The target is human calsequestrin-2 (UniProt O14958).

Target sequence: LNFPTYDGKDRVVSLSEKNFKQVLKKYDLLCLYYHEPVSSDKVTQKQFQLKEIVLELVAQVLEHKAIGFVMVDAKKEAKLAKKLGFDEEGSLYILKGDRTIEFDGEFAADVLVEFLLDLIEDPVEIISSKLEVQAFERIEDYIKLIGFFKSEDSEYYKAFEEAAEHFQPYIKFFATFDKGVAKKLSLKMNEVDFYEPFMDEPIAIPNKPYTEEELVEFVKEHQRPTLRRLRPEEMFETWEDDLNGIHIVAFAEKSDPDGYEFLEILKQVARDNTDNPDLSILWIDPDDFPLLVAYWEKTFKIDLFRPQIGVVNVTDADSVWMEIPDDDDLPTAEELEDWIEDVLSGKIN

Starting nanobody, numbered sequentially along the chain: QVQLQESGGGLVQAGGSLRLSCTTSGFTFSRYAFSWFRQAPGEEREFVGAISWSGGSTDYADSVKGRFTISRDNAKNTFYLQMNSLKTEDTAVYYCAASKLRYFDYTPSEYDYWGQGTQVTVSS

Modelled complex:
Amino acid sequence: LNFPTYDGKDRVVSLSEKNFKQVLKKYDLLCLYYHEPVSSDKVTQKQFQLKEIVLELVAQVLEHKAIGFVMVDAKKEAKLAKKLGFDEEGSLYILKGDRTIEFDGEFAADVLVEFLLDLIEDPVEIISSKLEVQAFERIEDYIKLIGFFKSEDSEYYKAFEEAAEHFQPYIKFFATFDKGVAKKLSLKMNEVDFYEPFMDEPIAIPNKPYTEEELVEFVKEHQRPTLRRLRPEEMFETWEDDLNGIHIVAFAEKSDPDGYEFLEILKQVARDNTDNPDLSILWIDPDDFPLLVAYWEKTFKIDLFRPQIGVVNVTDADSVWMEIPDDDDLPTAEELEDWIEDVLSGKIN
Amino acid sequence: QVQLQESGGGLVQAGGSLRLSCTTSGFTFSRYAFSWFRQAPGEEREFVGAISWSGGSTDYADSVKGRFTISRDNAKNTFYLQMNSLKTEDTAVYYCAASKLRYFDYTPSEYDYWGQGTQVTVSS
Repeated sequence: LNFPTYDGKDRVVSLSEKNFKQVLKKYDLLCLYYHEPVSSDKVTQKQFQLKEIVLELVAQVLEHKAIGFVMVDAKKEAKLAKKLGFDEEGSLYILKGDRTIEFDGEFAADVLVEFLLDLIEDPVEIISSKLEVQAFERIEDYIKLIGFFKSEDSEYYKAFEEAAEHFQPYIKFFATFDKGVAKKLSLKMNEVDFYEPFMDEPIAIPNKPYTEEELVEFVKEHQRPTLRRLRPEEMFETWEDDLNGIHIVAFAEKSDPDGYEFLEILKQVARDNTDNPDLSILWIDPDDFPLLVAYWEKTFKIDLFRPQIGVVNVTDADSVWMEIPDDDDLPTAEELEDWIEDVLSGKIN
Repeated sequence: QVQLQESGGGLVQAGGSLRLSCTTSGFTFSRYAFSWFRQAPGEEREFVGAISWSGGSTDYADSVKGRFTISRDNAKNTFYLQMNSLKTEDTAVYYCAASKLRYFDYTPSEYDYWGQGTQVTVSS
């Protein structure tokens, strides 16, 4: 997105006990920054000002949408925060209908704009043509579900839509009412297929037809893919989802020929090892995180714009990285599997 | 259809304890804040306490602070009022309530959904 210069208009409303009911009623979608008290300290004031500018810019970019932008001071409005149930200072909350979503991603204007735009869309995308099937099939790096239903009025479609609202915008839900589309995707009436990222074949969710609760439980049980892309809009939540205190991390710049090839090798490793519940490789494209590149290069002591795979301890950020020679030989899938086995068995780290 | 149902009321001696339950249906329990109110004969409904949607924030009327504790169990769609060190002044019909908005408030008119009430009688 091309971001304009902030025009200086104050679009972010400071909430208080006097105005919060009116503001909450006015907007179906509300972006709320529950900020730490602003002290007279120069550093704290600067940090708040930077975040306030990010929110004002997001509000400017999205001013034509029905989205409210507000702040709540944790000290000045402690009683209001208590009523609203906010308990983590410095957090961004998204209020959509009766959902409260704690935003656990990078506090950046482009990230927030994309996140909010995804939330204002319908939770289920309807597929009705061959071109739309092809677009669906090209999505490989998200968890996605697709179901075939009689119509929008089907109780089974409604259960599917309710499940989709639970995971929006992180998981992509699709539906079709067209028999031709269903035939092309090998979907039976009221059947839902679950696609794990980068896998050749979906999983037909067993025991159709489904309730909302059965769909939500199935998706929750399958939320840790063998290979997953780290995304700015959920990066901190993903990082907290470690296996036994570690992350296996792979840097692959998709736009670079060597990074692209390395990612293809990682996909093969994931496909061959998808039955291993102890394995989840976290793929990071450094192009997604331009503000963090310098920090990660310094912390891990590696070049992020070369293929890299390593193990990172979540407690102390200690890391060990596989040696990949400069002379352009990428590891084979077998070499990666051997290295991964050494990590999981404890031989490395 | 939204329903709230209180249980656990009864007769108890002063100094005793009771635990009230409010079981809910017809909405997504985890998205709502809940409150307890009470009404003695001839009195208006009085705020007792509230719990936020997250469960991390509670508030209580001054008359019950330190004696009453509110909690919620999202898996059971139920929230609770643990009443300890009961006094005869606590005698009332106790109501659970939820608002259409996801915040709690101290005023009964802010609440759209109410249970039918459960009688608590504290004898001396």

Every structure and binding effect described here is a computed prediction, not a measurement.

Are T28K and D105G together likely to strengthen the nanobody's binding? No, they are predicted to weaken it. The binder's T28, in CDR1, has no stable partner, whereas D105, in CDR3, forms salt bridges with the target's K21 and K83. The variant cannot be placed reliably on the target. Losing the carboxylate that pairs with those lysines is a plausible cause, though this step does not separate the changes. The starting nanobody remains the parent sequence.

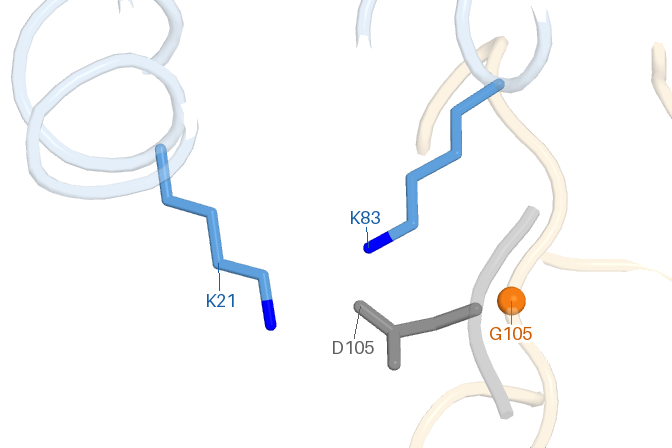
D105G beside target K21 and K83, with the old side chain in gray, the new residue in orange and the target's residues in blue. Only one of the repeated predictions is pictured each time, with dashes for its possible hydrogen bonds; some don't hold up in repeat predictions, and the text doesn't count them.

Do G26R and D105G make this binder stickier to the target? No, it is predicted to be less sticky. The binder's G26, in CDR1, has no lasting contact to lose, and again the model finds no trustworthy pose. D105G is common to both steps, which points toward the missing aspartate. Glycine may also loosen CDR3. Neither change is kept.

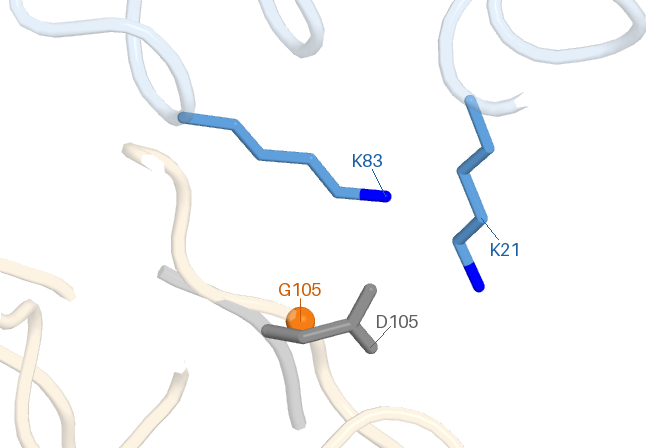
The binder's D105G change, drawn with target K21 and K83.

Is binding gained or reduced with F27R, F29L and L101Y? Neither; predicted binding is about unchanged. None of the original residues steadily touches the target. In CDR1, the new R27 forms a salt bridge with target E213 while L29 stays unengaged, and in CDR3, Y101 rests against target K25.

The binder's R31 gains hydrogen bonds to the backbone of target D98 and T100 but loses its salt bridge with D98. Binder R102 and Y103 also lose their packing against target L95 and K83, respectively. The gains and losses may simply cancel, and the parent sequence stays as it is.

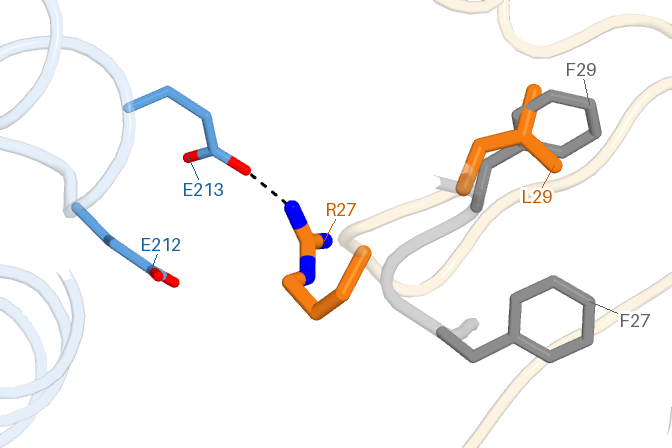
F27R and F29L on the binder, with target E212 and E213.

Would the T28K variant bind the target less well than the parent sequence? No, it is predicted to bind better. Where threonine has no stable contact, the longer, positively charged lysine forms a salt bridge with target E212, on a helix. This pairing seems to outweigh the loss of a hydrogen bond from binder S57 to the backbone of target K82. The result also strengthens the case against D105G in the first step. T28K enters the parent sequence.

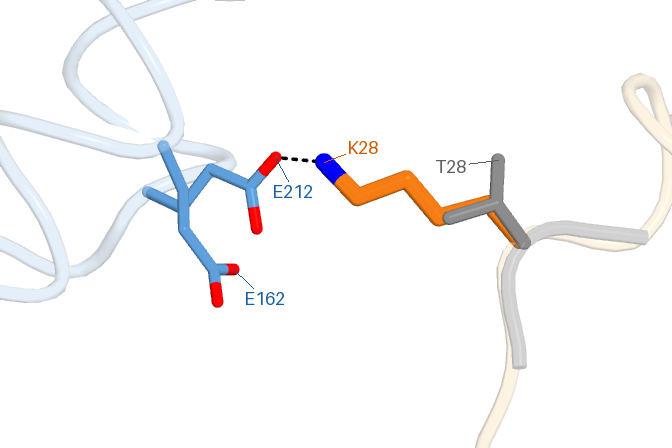
The binder's T28K change, with target E162 and E212.

Are A33T and L101Y likely to strengthen binding? No, the prediction is that they weaken it. Binder position 33, in CDR1, makes no steady contact as alanine or threonine, while the new Y101 lies against target K25. Elsewhere, binder S57 and D59 gain packing against target G85 and K82, but binder R31 and R102 lose theirs against target R99 and D98. The branched threonine may nudge the neighbouring loops, although the contacts do not establish this. Both changes are dropped.

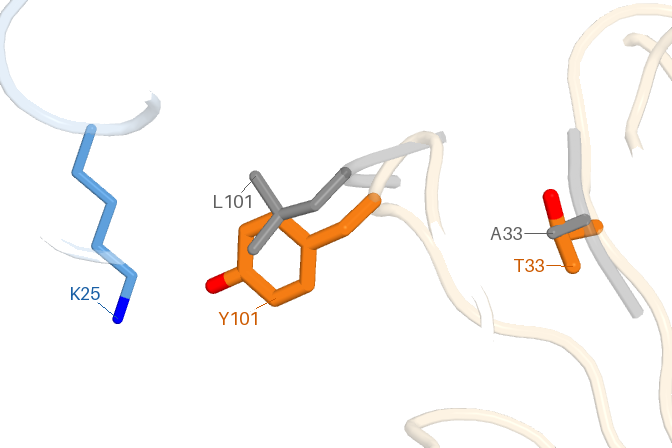
L101Y and A33T on the binder, with target K25.

Does L101Y alone make this binder stickier? No, it is modelled as about equally sticky. Here the tyrosine, like the leucine, has no lasting contact, and a new hydrogen bond between binder R102 and target T100 brings no clear benefit. The change is not kept, but its neutrality suggests that A33T, alone or in combination, causes the previous setback.

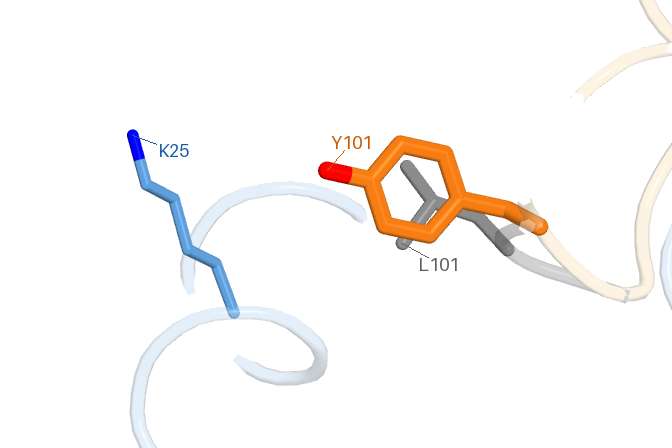
The binder's L101Y change, drawn with target K25.

Is binding gained or reduced with K100P and L101Y? Reduced, according to the prediction. Binder position 100, in CDR3, only grazes target D98 as lysine or proline, and Y101 leans on target K25. Binder S57 and R102 gain hydrogen bonds to the backbone of target K82 and K96, while binder R31 loses contact with target R99.

Since L101Y alone is neutral, proline is the likelier culprit. It removes a positive charge and restricts the backbone just ahead of the main contact residues of CDR3. The parent sequence is retained.

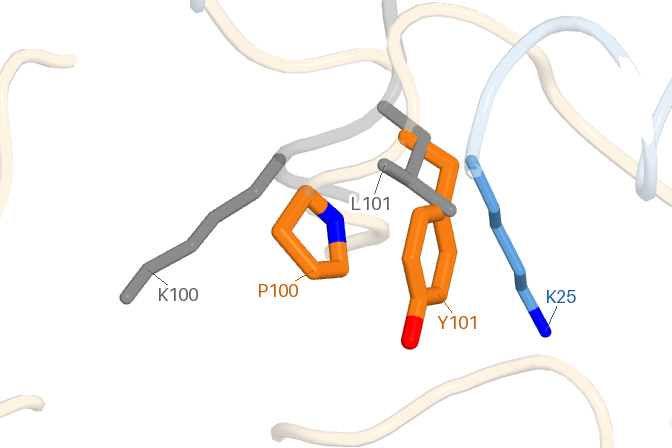
L101Y and K100P on the binder, with target K25.

Would a variant with S57E and Y106A bind less well than the parent sequence? Yes, it is predicted to bind far less well. In the parent, S57 of CDR2 sits against target K82, and Y106 of CDR3 lies against target K79 and K83. The variant has no dependable pose. An aromatic ring can cover the hydrocarbon stems of lysines as alanine cannot, and glutamate may fit poorly at position 57 despite the positive charge nearby. Either change could be responsible, and both are discarded.

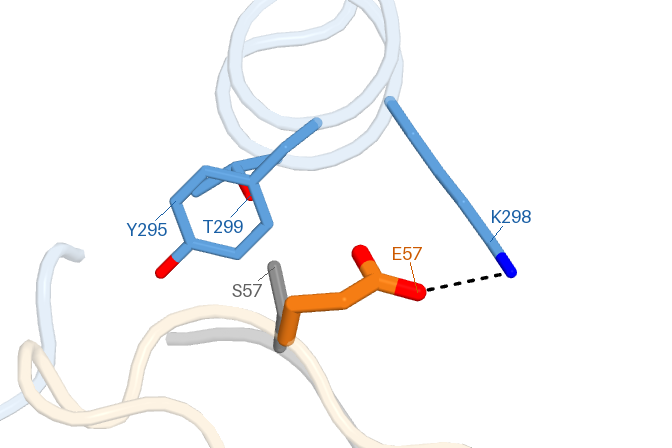
S57E, with the old binder laid onto the new pose and target Y295, K298 and T299 drawn.

Are A98K and L101Y likely to strengthen binding? Yes, and the predicted gain is large. Neither CDR3 position holds a steady target contact before or after. Instead, binder Y32 now packs against and hydrogen-bonds to target D98, and binder R102 gains a hydrogen bond to the backbone of target R99.

Because L101Y alone does little, the gain appears to come from A98K, at least with Y101 present. The lysine may help arrange CDR1 and CDR3 against this part of the target. Both changes join T28K in the parent sequence.

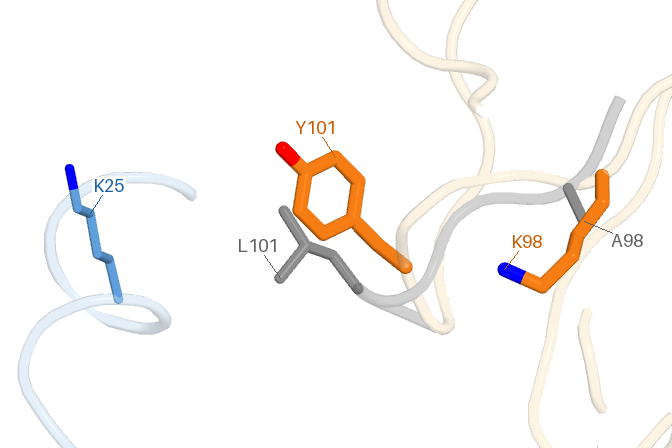
L101Y and A98K on the binder, with target K25.

Do S52L, W53S, S54Q and T58E, all in CDR2, make this binder stickier? No, it is predicted to be far less sticky. In the parent, binder W53 and S54 hydrogen-bond to the backbone of target L84 and G85, and W53 also packs against target T100. The small S53 merely brushes target D98, while Q54 turns to target R99 and T100, bonding to the latter's backbone.

Binder position 52 still makes only glancing contacts, E58 loses threonine's light touch on target K82, and binder Y32 loses its hydrogen bond to target D98. Giving up the tryptophan's broad surface and the original backbone bonds is a plausible cause, but no single change can be blamed. None is kept.

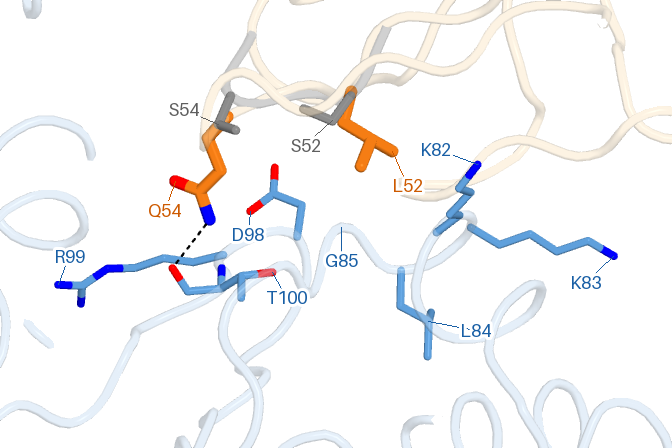
S54Q and S52L, with the old binder laid onto the new pose, beside target K82 to G85 and D98 to T100.

Is binding gained or reduced with F29L, S30D and K98A? Predicted binding is reduced. None of these binder positions engages the target directly, before or after. Binder Y32 loses its packing against target D98, and binder R102 loses hydrogen bonds to target R99 and T100. New contacts from binder S57 and Y101 to target K82 and K25 apparently do not compensate. This partly undoes what comes with A98K and fits an indirect role for that lysine, though the CDR1 changes may contribute. The parent sequence stands.

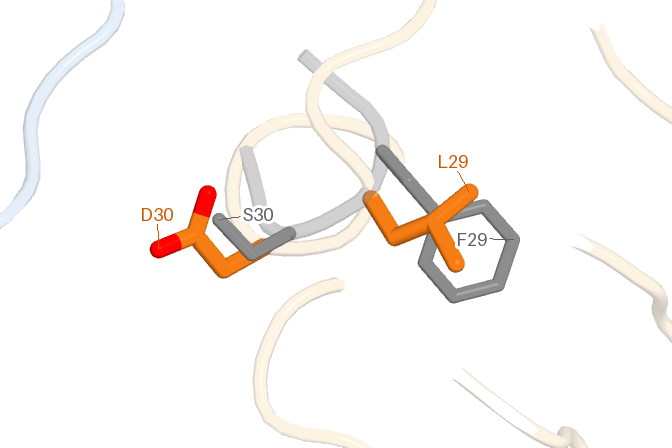
F29L and S30D on the binder, with no target residue near enough to draw.

Would a variant with F29L and Y111F bind less well than the parent sequence? Yes, far less well in the prediction. Neither binder position has a stable target contact in either form. Yet binder K28 trades a salt bridge with target E162, present in the current parent, for simple packing, and binder R102 again loses its hydrogen bonds to target R99 and T100.

The contacts do not readily explain so large a drop. Earlier variants carrying F29L fare less badly, so the hydroxyl of binder Y111 may support the shape of CDR3, but Y111F is not tested alone. Both changes are set aside.

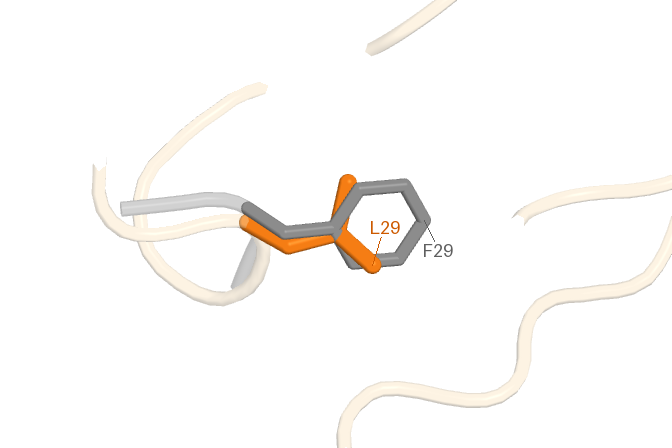
The binder's F29L change, with no target residue close enough to show.

Are F29L, S30D and K98T likely to strengthen binding? No, they are predicted to weaken it slightly. The changed positions again have no steady target partners. Binder S57 and R102 lose packing against target K82 and D98, and binder D105 loses its salt bridge with target K83. With the same CDR1 changes, threonine seems a better substitute than alanine for the binder's K98, perhaps because it fills more space. The parent sequence is unchanged.

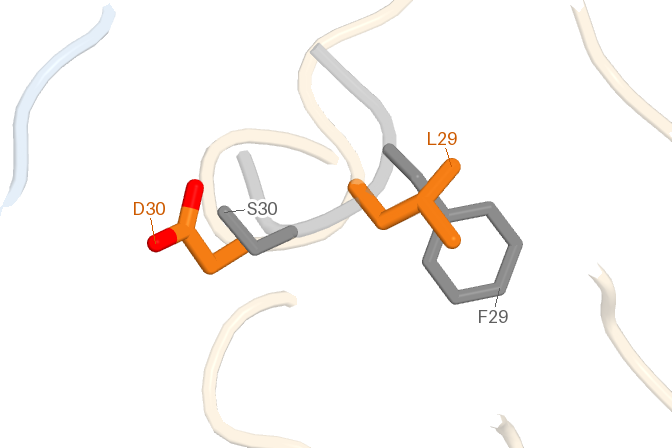
S30D and F29L on the binder, with no target residue within drawing range.

Do F29I, S30D, G56S, S57T and K100R make this binder stickier? Yes, it is predicted to be slightly stickier. In CDR2, G56 only skims target D87, whereas S56 packs against it and forms a hydrogen bond. Binder T57 keeps serine's packing against target K82, bonds to that residue's backbone and also reaches target G85.

Binder positions 29, 30 and 100 have no lasting contact before or after, and binder R102 loses packing against target D98. The small hydroxyl-bearing residues in CDR2 offer the most direct explanation, although their effect is not isolated. All five changes pass into the parent sequence.

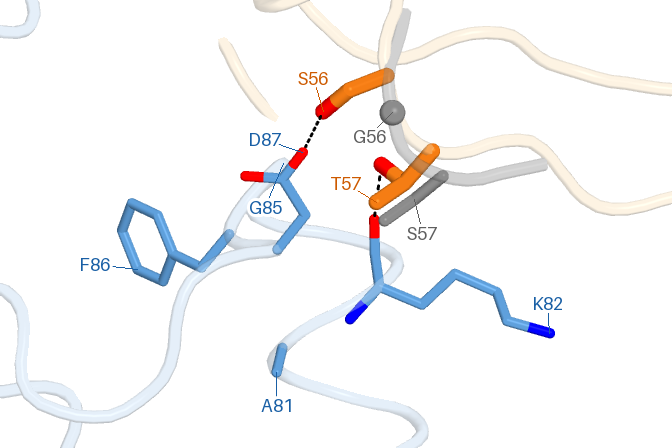
S57T and G56S on the binder, with target A81, K82, G85, F86 and D87.

Is binding gained or reduced with D105W? Predicted binding is greatly reduced. The binder's aspartate pairs with target K21 and K83, and with tryptophan in its place the model cannot settle on a reliable complex. Both tiny glycine and bulky tryptophan accompany a loss here, which suggests that the missing negative charge matters, possibly compounded by crowding from the large ring. The change is not kept.

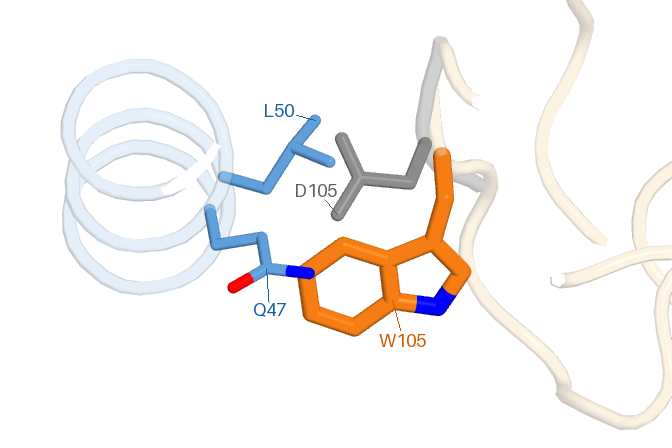
D105W, with the old binder laid onto the new pose and target Q47 and L50 drawn.

Which design comes out best overall? It is the one carrying T28K, F29I, S30D, G56S, S57T, A98K, K100R and L101Y. It is predicted to bind far better than the starting nanobody, and its interface is modelled with confidence.

Final sequence: QVQLQESGGGLVQAGGSLRLSCTTSGFKIDRYAFSWFRQAPGEEREFVGAISWSGSTTDYADSVKGRFTISRDNAKNTFYLQMNSLKTEDTAVYYCAKSRYRYFDYTPSEYDYWGQGTQVTVSS

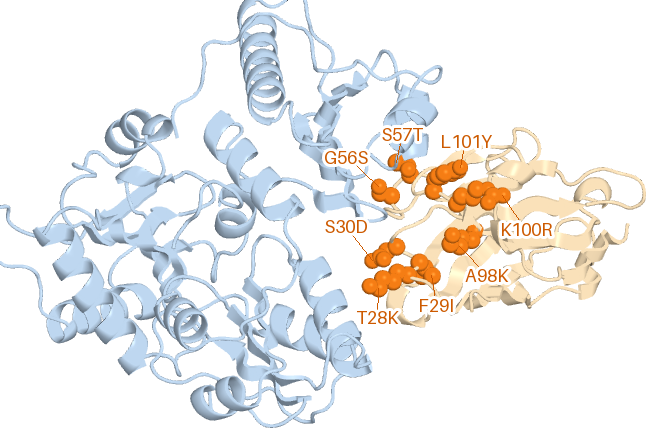
The whole final complex, with the target in pale blue, the binder in pale orange and the side chains that differ from the start as orange spheres.

What does this target want from a binder? The predictions favor a CDR3 that meets the target's lysine-rich helices with acids and aromatic rings. Binder D105 pairs with target K21 and K83, and binder E110 with target K21. Binder Y103 covers a patch including target F20, L24 and L84, while binder F104 and Y106 lie along target K79, K82 and K83. In CDR2, the favored pattern is W53 with small polar residues at 54, 56 and 57, hydrogen-bonding along the target's K82 to D87 stretch.

The target's acidic spots suit positive charges and hydrogen-bond donors: binder K28 for target E212, and binder R31 and Y32 for target D98, with binder R102 bonding to the nearby target backbone. Lysine is also favored at binder position 98, apparently for indirect support.

The predictions argue most clearly against replacing the binder's D105. Combined changes also counsel against rewriting CDR2 wholesale, pairing S57E with Y106A, or introducing A33T, K100P or Y111F. Residues with little or no target contact may still matter by holding the binding loops in shape.